# Refining a minibinder against a Bacilli pseudouridine synthase

The target is a pseudouridine synthase from Bacilli, or possibly one domain of it: ALFLFYKPRGVISAVEDNKGRKVVTDYFEDVQERLYPVGRLDYDTSGLLVMTNDGELANHLMHPRYALEKKYVAKVEGIPNRPALAPLKTGVSIDGKMTAPAKVEILSTDKAKKTAIVALTIHQGMNHQVKKMFKAVGFPVIKLSREAYGNLTLAGLQPGEHRPIKPQELHDLRQLTGEQEEAH

The starting design is a helical minibinder of 66 residues: QSEAEQLVARAIAILELYDDDEEFIEEALEFLGRKGFFLTEEEIENMTVEQAEQLMEALLEFLQNR

Co-folded model of the target and the binder:
């Protein structure tokens, strides 16, 4: 089984927590299968998280060779312009490593509150990558949401809701991860 | 994934960035409703690319007028 989950903020991407904090599996009490998250979203990050009971599929999807795109929207401190965000597109140094090229788009600015909404598309999964990237260019993240993972989106979901993957979505996801190895 | 689904997901994610501001959310949803967008599950599933573009334009208009 494979489910799409709109992870709310303040929830740990884990099956259980030894300190009794809210975990993603708490939202699946209506599902009989024992589910695990595919990858992680930070505690205070919301958005699309895949949940499955298929360990081989989970490992396959997380494998860095496939470089699945992850799309985020962030509310950031400050009013960026395109030159200030240009390093995000070419790469910034975080934790001693340069990030890979990314796509960035300023969606809105709010001069009164000195904040902005910025979209960022990456294909890596470095630790706290999006937040560290924005910090490196001087626009710390206030709130972050992952809006897409590969071909999967949040369509049809509100925070805290889940749904099973649709057959076409699974088919497209497998094509993105090279499940066509028998095609020749 | 259709372009419409991606645009709708972005709109939902943007609204969620204001999840601690109930008055903002109520005002935003009222504004979108006046533009004909109610974000019901059925409306979202049946939305064309053009409708999704209009939804995003309306949301960004609301944000810019604050």
């Amino acid at each position: 089984a494979l489910f799409l989950f709109y992870k709310p903020r303040g929830v740990i991407s884990a099956v259980e927590d030894n300190k009794g904090r809210k975990v993603v599996t708490d939202y699946f009490e209506d599902v009989q299968e024992r589910l695990y998250p595919v990858g992680r979203l930070d505690y205070d990050t919301s958005g699309l998280l895949v949940m499955t009971n298929d360990g081989e599929l989970a490992n396959h999807l997380m494998h860095p060779r496939y470089a699945l795109e992850k799309k985020y929207v962030a509310k950031v401190e400050g009013i960026p312009n395109r030159p200030a965000l240009a390093p995000l597109k070419t790469g910034v140094s975080i934790d001693g490593k340069m990030t890979a090229p990314a796509k960035v788009e300023i969606l809105s600015t709010d001069k009164a509150k000195k904040t902005a909404i910025v979209a960022l598309t990456i294909h890596q999964g470095m630790n706290h990558q999006v937040k560290k990237m924005f910090k490196a260019v001087g626009f710390p993240v206030i709130k972050l949401s992952r809006e897409a993972y590969g071909n999967l989106t949040l369509a049809g979901l509100q925070p805290g809701e889940h749904r099973p993957i649709k057959p076409q979505e699974l088919h497209d996801l497998r094509q993105l991860t090279g499940e066509q190895e028998e095609a020749h | 994934q259709s372009e419409a689904e991606q645009l709708v997901a972005r709109a939902i994610a943007i609204l969620e960035l204001y999840d601690d501001d109930e008055e903002f959310i109520e005002e935003a949803l009222e504004f979108l409703g006046r533009k004909g967008f109610f974000l019901t599950e059925e409306e979202i599933e049946n939305m064309t690319v053009e409708q999704a573009e209009q939804l995003m334009e309306a949301l960004l208009e609301f944000l810019q007028n604050r």

The site consists of target strands and neighbouring loops, and the binder meets it mainly through helix 1. Binder L17 rests among target V73, A74, K75, I117, K143 and L144, while binder R10 forms salt bridges with target E105 and E147. The binder's acidic E16, D19 and D20 face a basic patch formed by target R9 and K143.

All structures and binding outcomes here are computed rather than measured. Each round mutates the current lead, meaning the best design so far, and is judged against it. Residues belong to the binder unless labelled as the target's.

## Round 1: E5P, L17N, Y18M, L63F

If these mutations go ahead, the starting design is predicted to remain by far the better binder, so it stays the lead. The variant cannot be placed reliably on the target. Asparagine puts a polar amide where L17 lay against target V73 and I117, and proline may disturb helix 1. Either could contribute, as could the other changes.

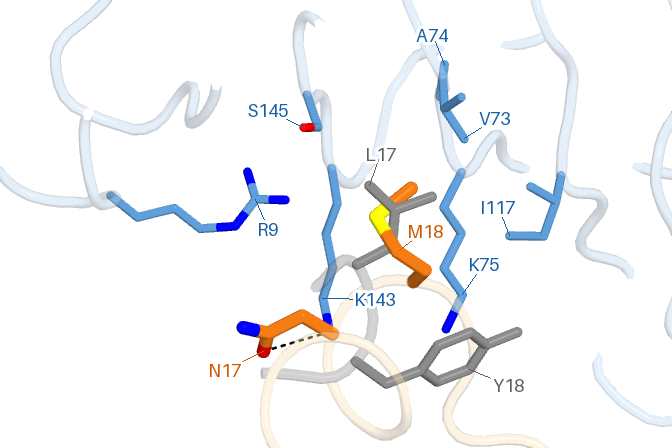
L17N and Y18M, with old side chains in gray, new ones in orange, and target residues including V73, K75 and I117 in blue. In every panel, a dashed line is a polar contact in that particular model; some don't hold up in repeat predictions, and the text doesn't count them.

## Round 2: Y18R, R34E, F38E, E41A

For this set, predicted binding is higher, and the variant becomes the current lead. Y18 lay against target K75 and I117. Arginine keeps the first contact, though its charge sits near positive target K75 and K113. Positions 34, 38 and 41 make no lasting contact in the variant, but V8, A9 and I14 gain packing with target A155, T153 and L107, respectively. Helix 1 may be better seated, although no single mutation can be credited.

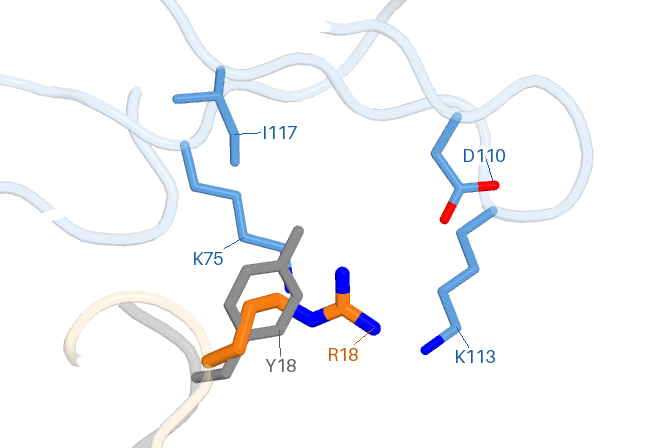
Y18R beside target K75, D110, K113 and I117.

## Round 3: E5L, R10F, L17A

Let's talk about E5L, R10F and L17A. Together they badly hurt predicted binding, and the lead stands. No dependable binding arrangement emerges. Phenylalanine cannot replace the salt bridges from R10 to target E105 and E147, and alanine probably leaves much of the space around L17 empty.

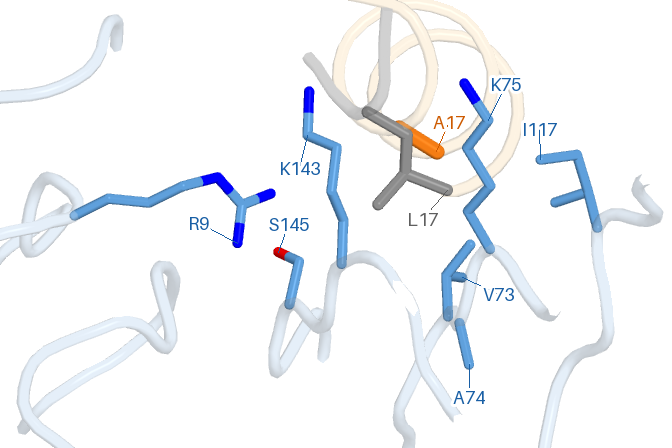
L17A among target V73, A74, I117 and K143.

## Round 4: I12V, E16N

With I12V and E16N installed, the binder is predicted to be far inferior, so the lead is unchanged. Valine only grazes target Y6, against which isoleucine packed. Asparagine gives up the salt bridge to target R9 and the hydrogen bond to target S46, resting on target P159 instead. Shortening both side chains seems to remove support without enough compensation.

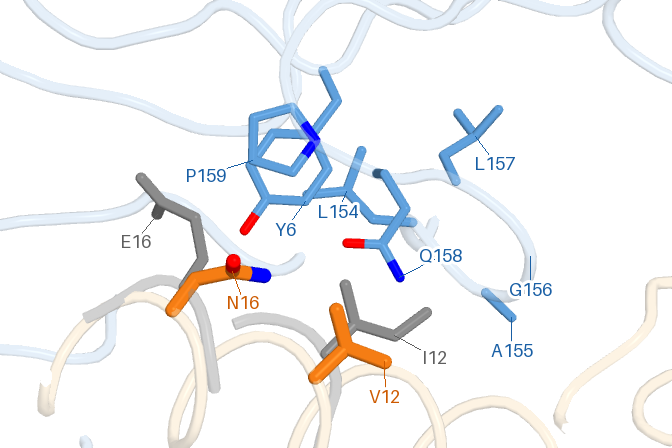
E16N and I12V near target Y6, L157 and P159.

## Round 5: R10N, D20S

If R10N and D20S go ahead, the current lead is expected to bind far better than the variant, which is dropped. Its position on the target is uncertain. R10 paired with target E105 and E147, and D20 with target K143, so neutral replacements plausibly weaken both charged attachments.

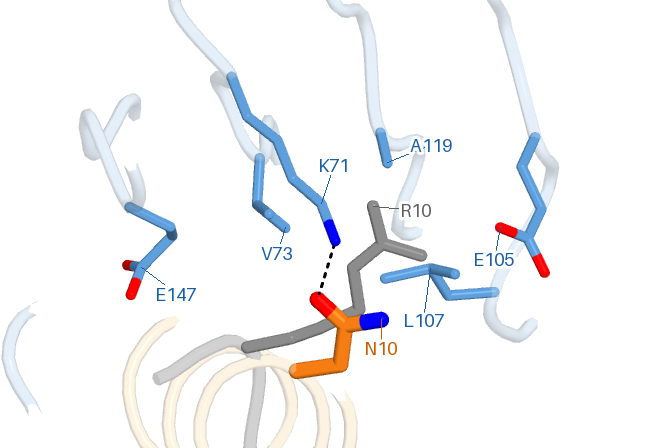
R10N with target E105, L107 and E147.

## Round 6: A9G, D19I, D20P, L60F

For this combination, modelled binding is lower, and the lead holds. Glycine loses alanine's packing against target T153 and L154, and loop positions 19 and 20 lose their salt bridges to target K143. R10 also loses its backbone hydrogen bond with target E147. In helix 4, F60 reaches target S108 as well as L107, apparently too little to compensate.

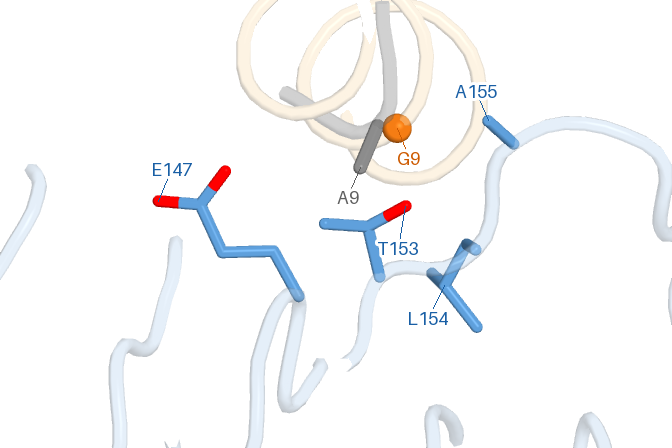
A9G next to target E147, T153, L154 and A155.

## Round 7: E5Q, A9V, R10Y, E16D

Consider these helix 1 mutations. They sharply reduce predicted binding and are discarded. The complex has no trustworthy geometry. Tyrosine removes the charge facing target E105 and E147, valine may crowd target T153 and L154, and aspartate shortens the reach toward target R9. Their effects cannot be separated.

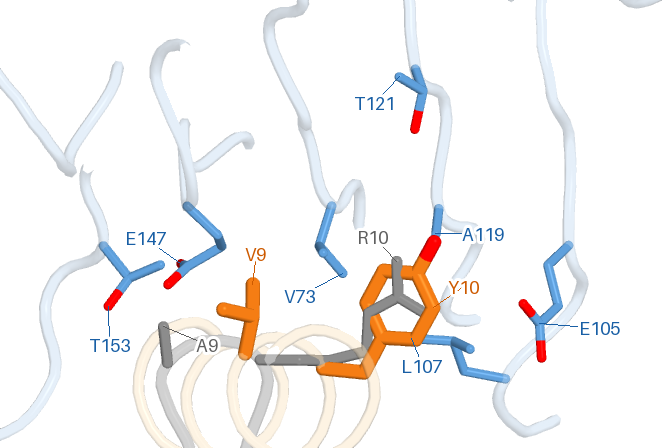
R10Y and A9V with target E105, L107, E147 and T153.

## Round 8: E5R, R10K, I14V, E16L

With these installed, the design is modelled as a much poorer binder and is set aside. K10 keeps the salt bridge to target E105 but loses target E147, suggesting that arginine's broad guanidinium group offers more than charge alone. L16 trades polar bonds for contact with target P159, while V14 still meets target L107 and I117. V8 and A9 lose their packing on the target's T153 to A155 loop.

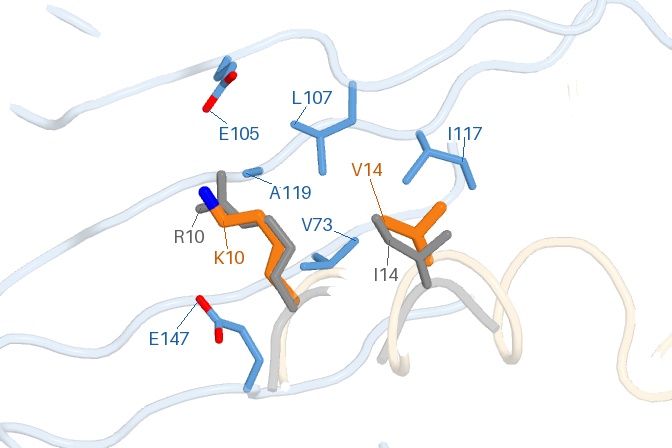
R10K and I14V beside target E105, L107, I117 and E147.

## Round 9: A9K, A13G, I14M, L63I

If this set goes ahead, the current lead keeps a wide predicted advantage, so it stays. The variant finds no convincing placement. Lysine may be too long for the spot where A9 meets target T153 and L154, glycine may loosen helix 1, and methionine reshapes the surface facing target L107 and I117.

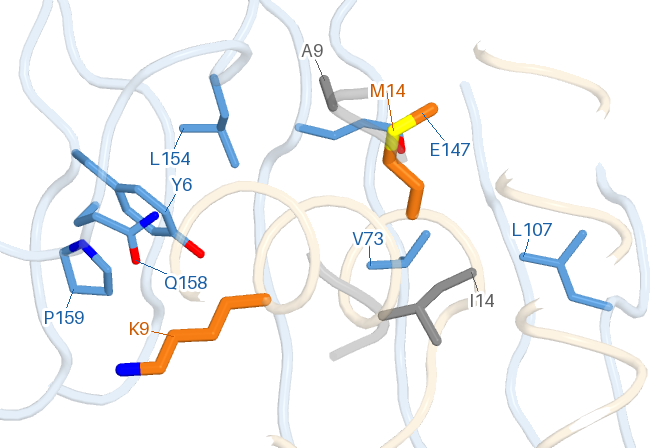
I14M and A9K, with the variant laid onto the earlier design's pose, near target V73, L107 and L154.

## Round 10: R10H, L17K, R18W

For R10H, L17K and R18W, computed binding is far lower, and none is kept. Without a reliable complex, the explanation rests on the old contacts. Histidine is shorter than arginine and mostly neutral, likely a poor partner for target E105 and E147. Lysine brings a charge to the nonpolar patch around target V73 and I117.

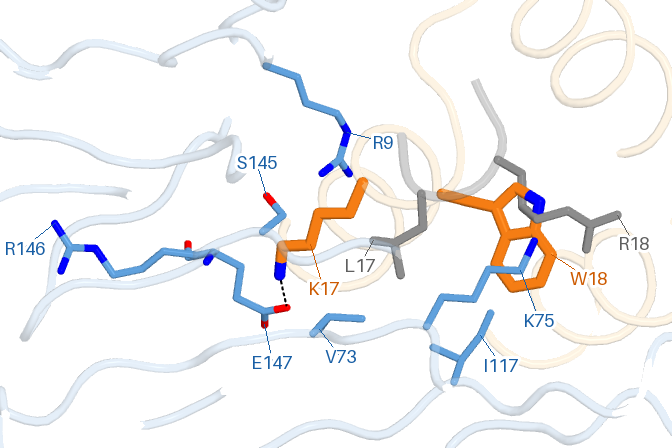
L17K and R18W with target V73, K75 and I117.

## Round 11: R10Q, I14S

Let's turn to R10Q and I14S. They greatly hurt predicted binding, leaving the lead in place, and the variant's orientation is unresolved. Both original side chains touched target L107. Glutamine cannot form salt bridges, and small, polar serine probably covers target L107 and I117 poorly.

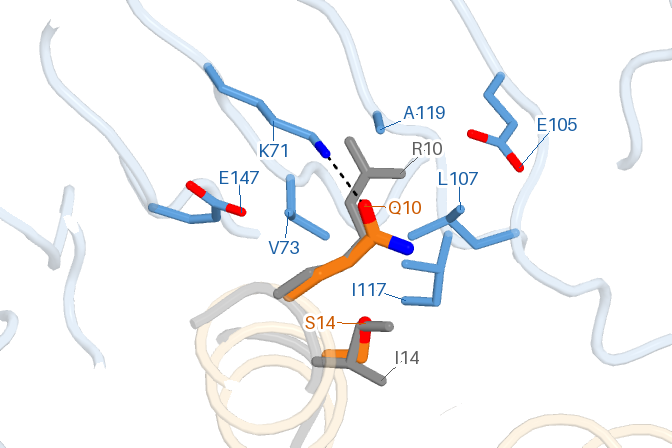
R10Q and I14S near target E105, L107, I117 and E147.

## Round 12: Q6L, L17I, Q51E

With these in place, the binder is expected to be far weaker, and the lead is retained. No well-defined complex results. Leucine cannot reproduce the hydrogen bond from Q6 to target K71, while Q51 had no persistent contact to lose. Isoleucine is hydrophobic like L17 but branches closer to the backbone, so shape may matter here, though this round does not isolate it.

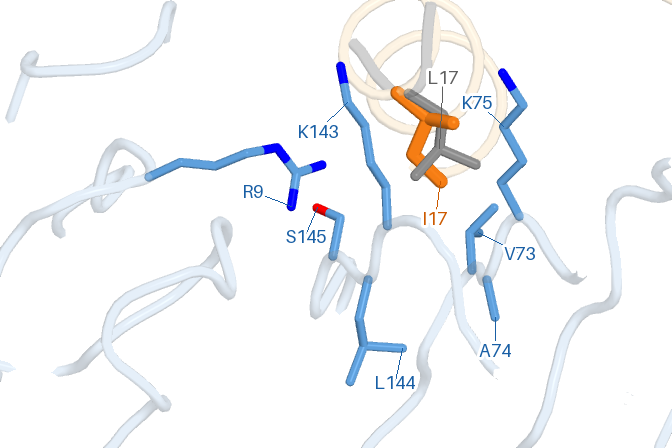
L17I among target V73, A74, K143 and L144.

## Round 13: I12V, A13I, E16N

If these mutations go ahead, the current lead is predicted to be outperformed, and the variant takes its place. A13 only skimmed the target, whereas I13 packs against target Y6, V73, E147 and L154. As in round 4, V12 makes only glancing contacts and N16 rests on target P159.

Round 4 made the same changes to the same lead without A13I, so the comparison isolates that mutation. It turns a large predicted loss into a gain, probably by filling a mostly hydrophobic gap. Whether I12V and E16N help alongside it is untested.

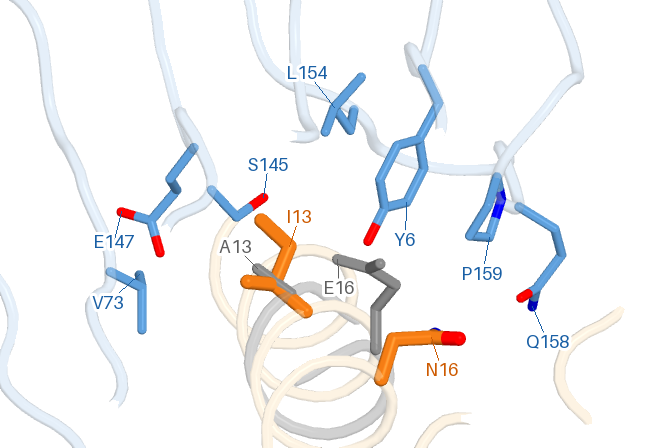
A13I and E16N with target Y6, V73, E147, L154 and P159.

## Round 14: L29K, L63F

For L29K and L63F, predicted binding is higher, and both join the lead. Neither leucine had a consistent target contact in the preceding lead. Now K29 in helix 2 brushes target Q158, and F63 in helix 4 brushes target S108. Such light contacts do not explain the gain. The effect may be indirect, since L17 regains target I117 and D20 adds a salt bridge to target R9.

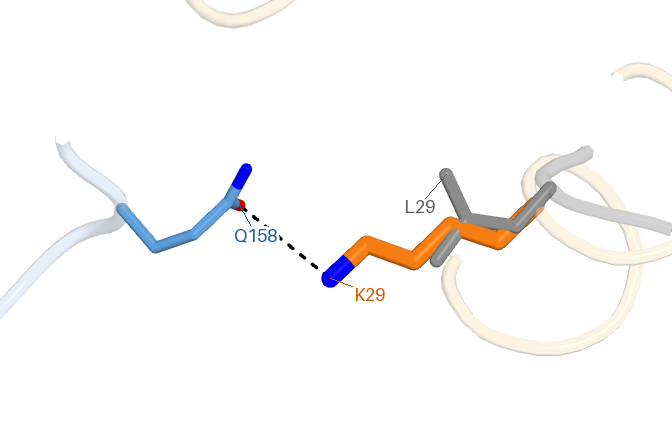
L29K beside target Q158.

## Round 15: R10A, V12T, L17A, L39K

Take these mutations together. They severely hurt modelled binding and are not carried forward. The binder's location becomes uncertain. V12 and L39 had only faint contacts, so the likelier causes are the alanines, which remove the salt bridges of R10 and most of the nonpolar bulk of L17.

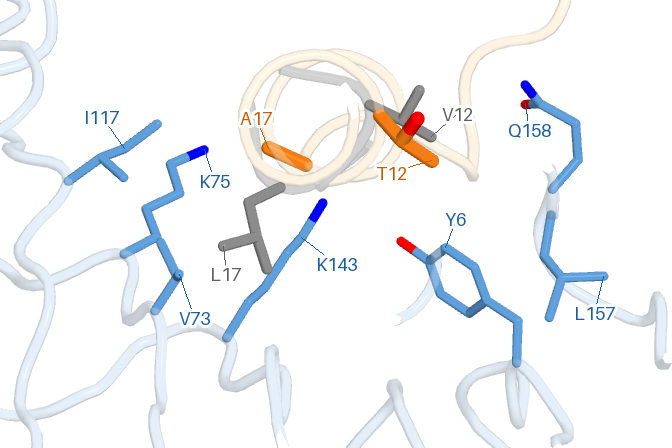
L17A and V12T, with the variant laid onto the earlier design's pose, near target Y6, V73, I117 and K143.

## Round 16: A9L, R18W, D19W

With these larger residues installed, the binder is predicted to be far inferior, and the lead stands. In the lead, R18 forms a salt bridge with target D110 and a backbone hydrogen bond with target K75. W18 instead lies against target K75 and K143, W19 meets target P159, and L9 adds target T153. The binder shifts, and R10 and L17 lose packing with target E147 and V73, respectively. The added bulk may displace helix 1.

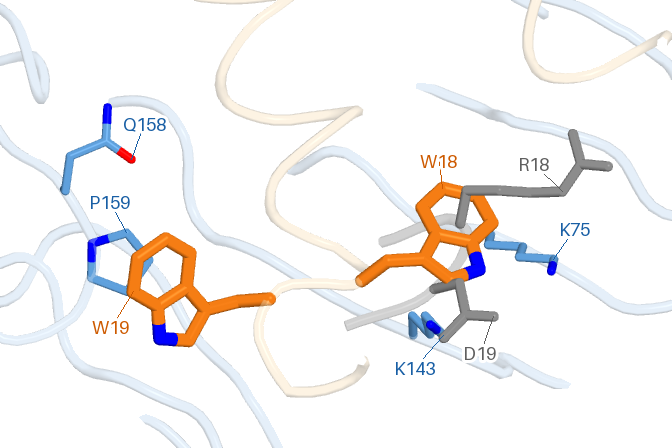
R18W and D19W, with the old binder laid onto the new pose, near target K75, K143 and P159.

## Round 17: N16D, R18K

If N16D and R18K go ahead, the current lead is expected to remain much the better binder, so it is kept. D16 gains hydrogen bonds to target Y6 and S46 and a salt bridge to target R9, and D19 and D20 gain salt bridges too. However, K18 exchanges target D110 and K75 for target I117, and I14 loses target L107 and I117. The extra polar contacts apparently cannot repay those losses.

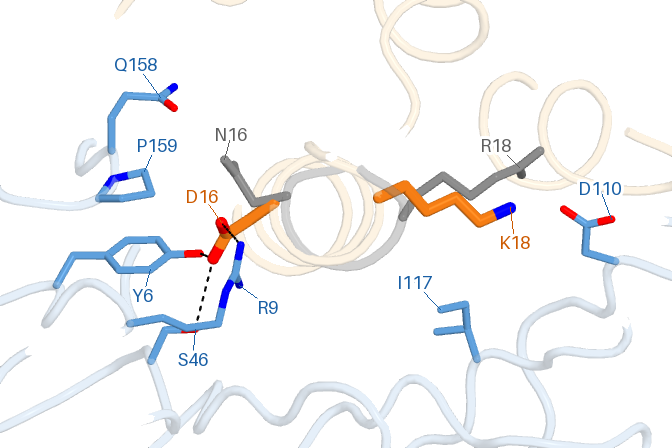
N16D and R18K with target Y6, R9, S46, D110 and I117.

## Round 18: E5R, R18N, I44L, L60E

For this set, predicted binding is far lower, and the lead is unchanged. N18 hydrogen-bonds to target K75 but has no salt bridge to target D110. R5 settles against target A155, L44 grazes target Q158, and position 60 loses its light contact. Again D19 gains salt bridges while I14 loses target L107 and I117, which suggests that this packing matters more.

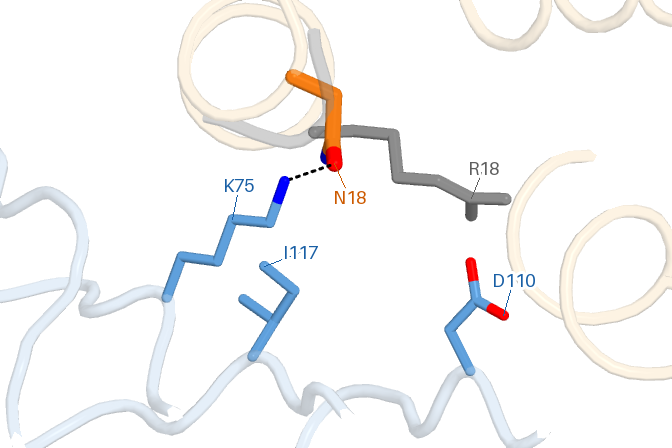
R18N beside target K75, D110 and I117.

## The final design

The best design overall is the lead from round 14: QSEAEQLVARAVIILNLRDDDEEFIEEAKEFLGEKGFELTAEEIENMTVEQAEQLMEALLEFFQNR

It carries I12V, A13I, E16N, Y18R, L29K, R34E, F38E, E41A and L63F. It is predicted to bind far better than the starting design, and its interface is modelled with confidence.

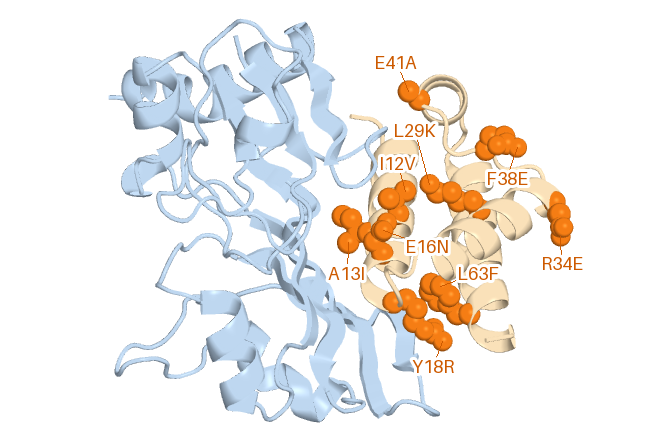
The whole final complex, with the target in pale blue, the binder in pale orange and side chains that differ from the start as orange spheres.

## What this target wants from a binder

The predictions favor a helix that lays I13, I14 and L17 against the target's strands. The clearest evidence is for isoleucine at 13, reaching target Y6, V73 and L154. Other preferences are inferred from combined mutations. Isoleucine at 14 covers target L107 and I117, and leucine at 17 fits among target V73, A74, I117 and L144. Position 9 appears to suit alanine, since variants with glycine or larger residues all fare worse.

Around this core, the predictions favor arginine at 10 to span target E105 and E147, and arginine at 18 to reach target D110. Aspartate at 20 complements target R9 and K143, while neutral asparagine suffices at 16 when I13 is present.

They disfavor replacing R10 or L17, since every variant that does so falls far behind, even with a similar residue. They also argue against shortening positions 12 and 16 without filling the space at 13, loading positions 9, 18 and 19 with bulk, or adding salt bridges at the expense of hydrophobic packing.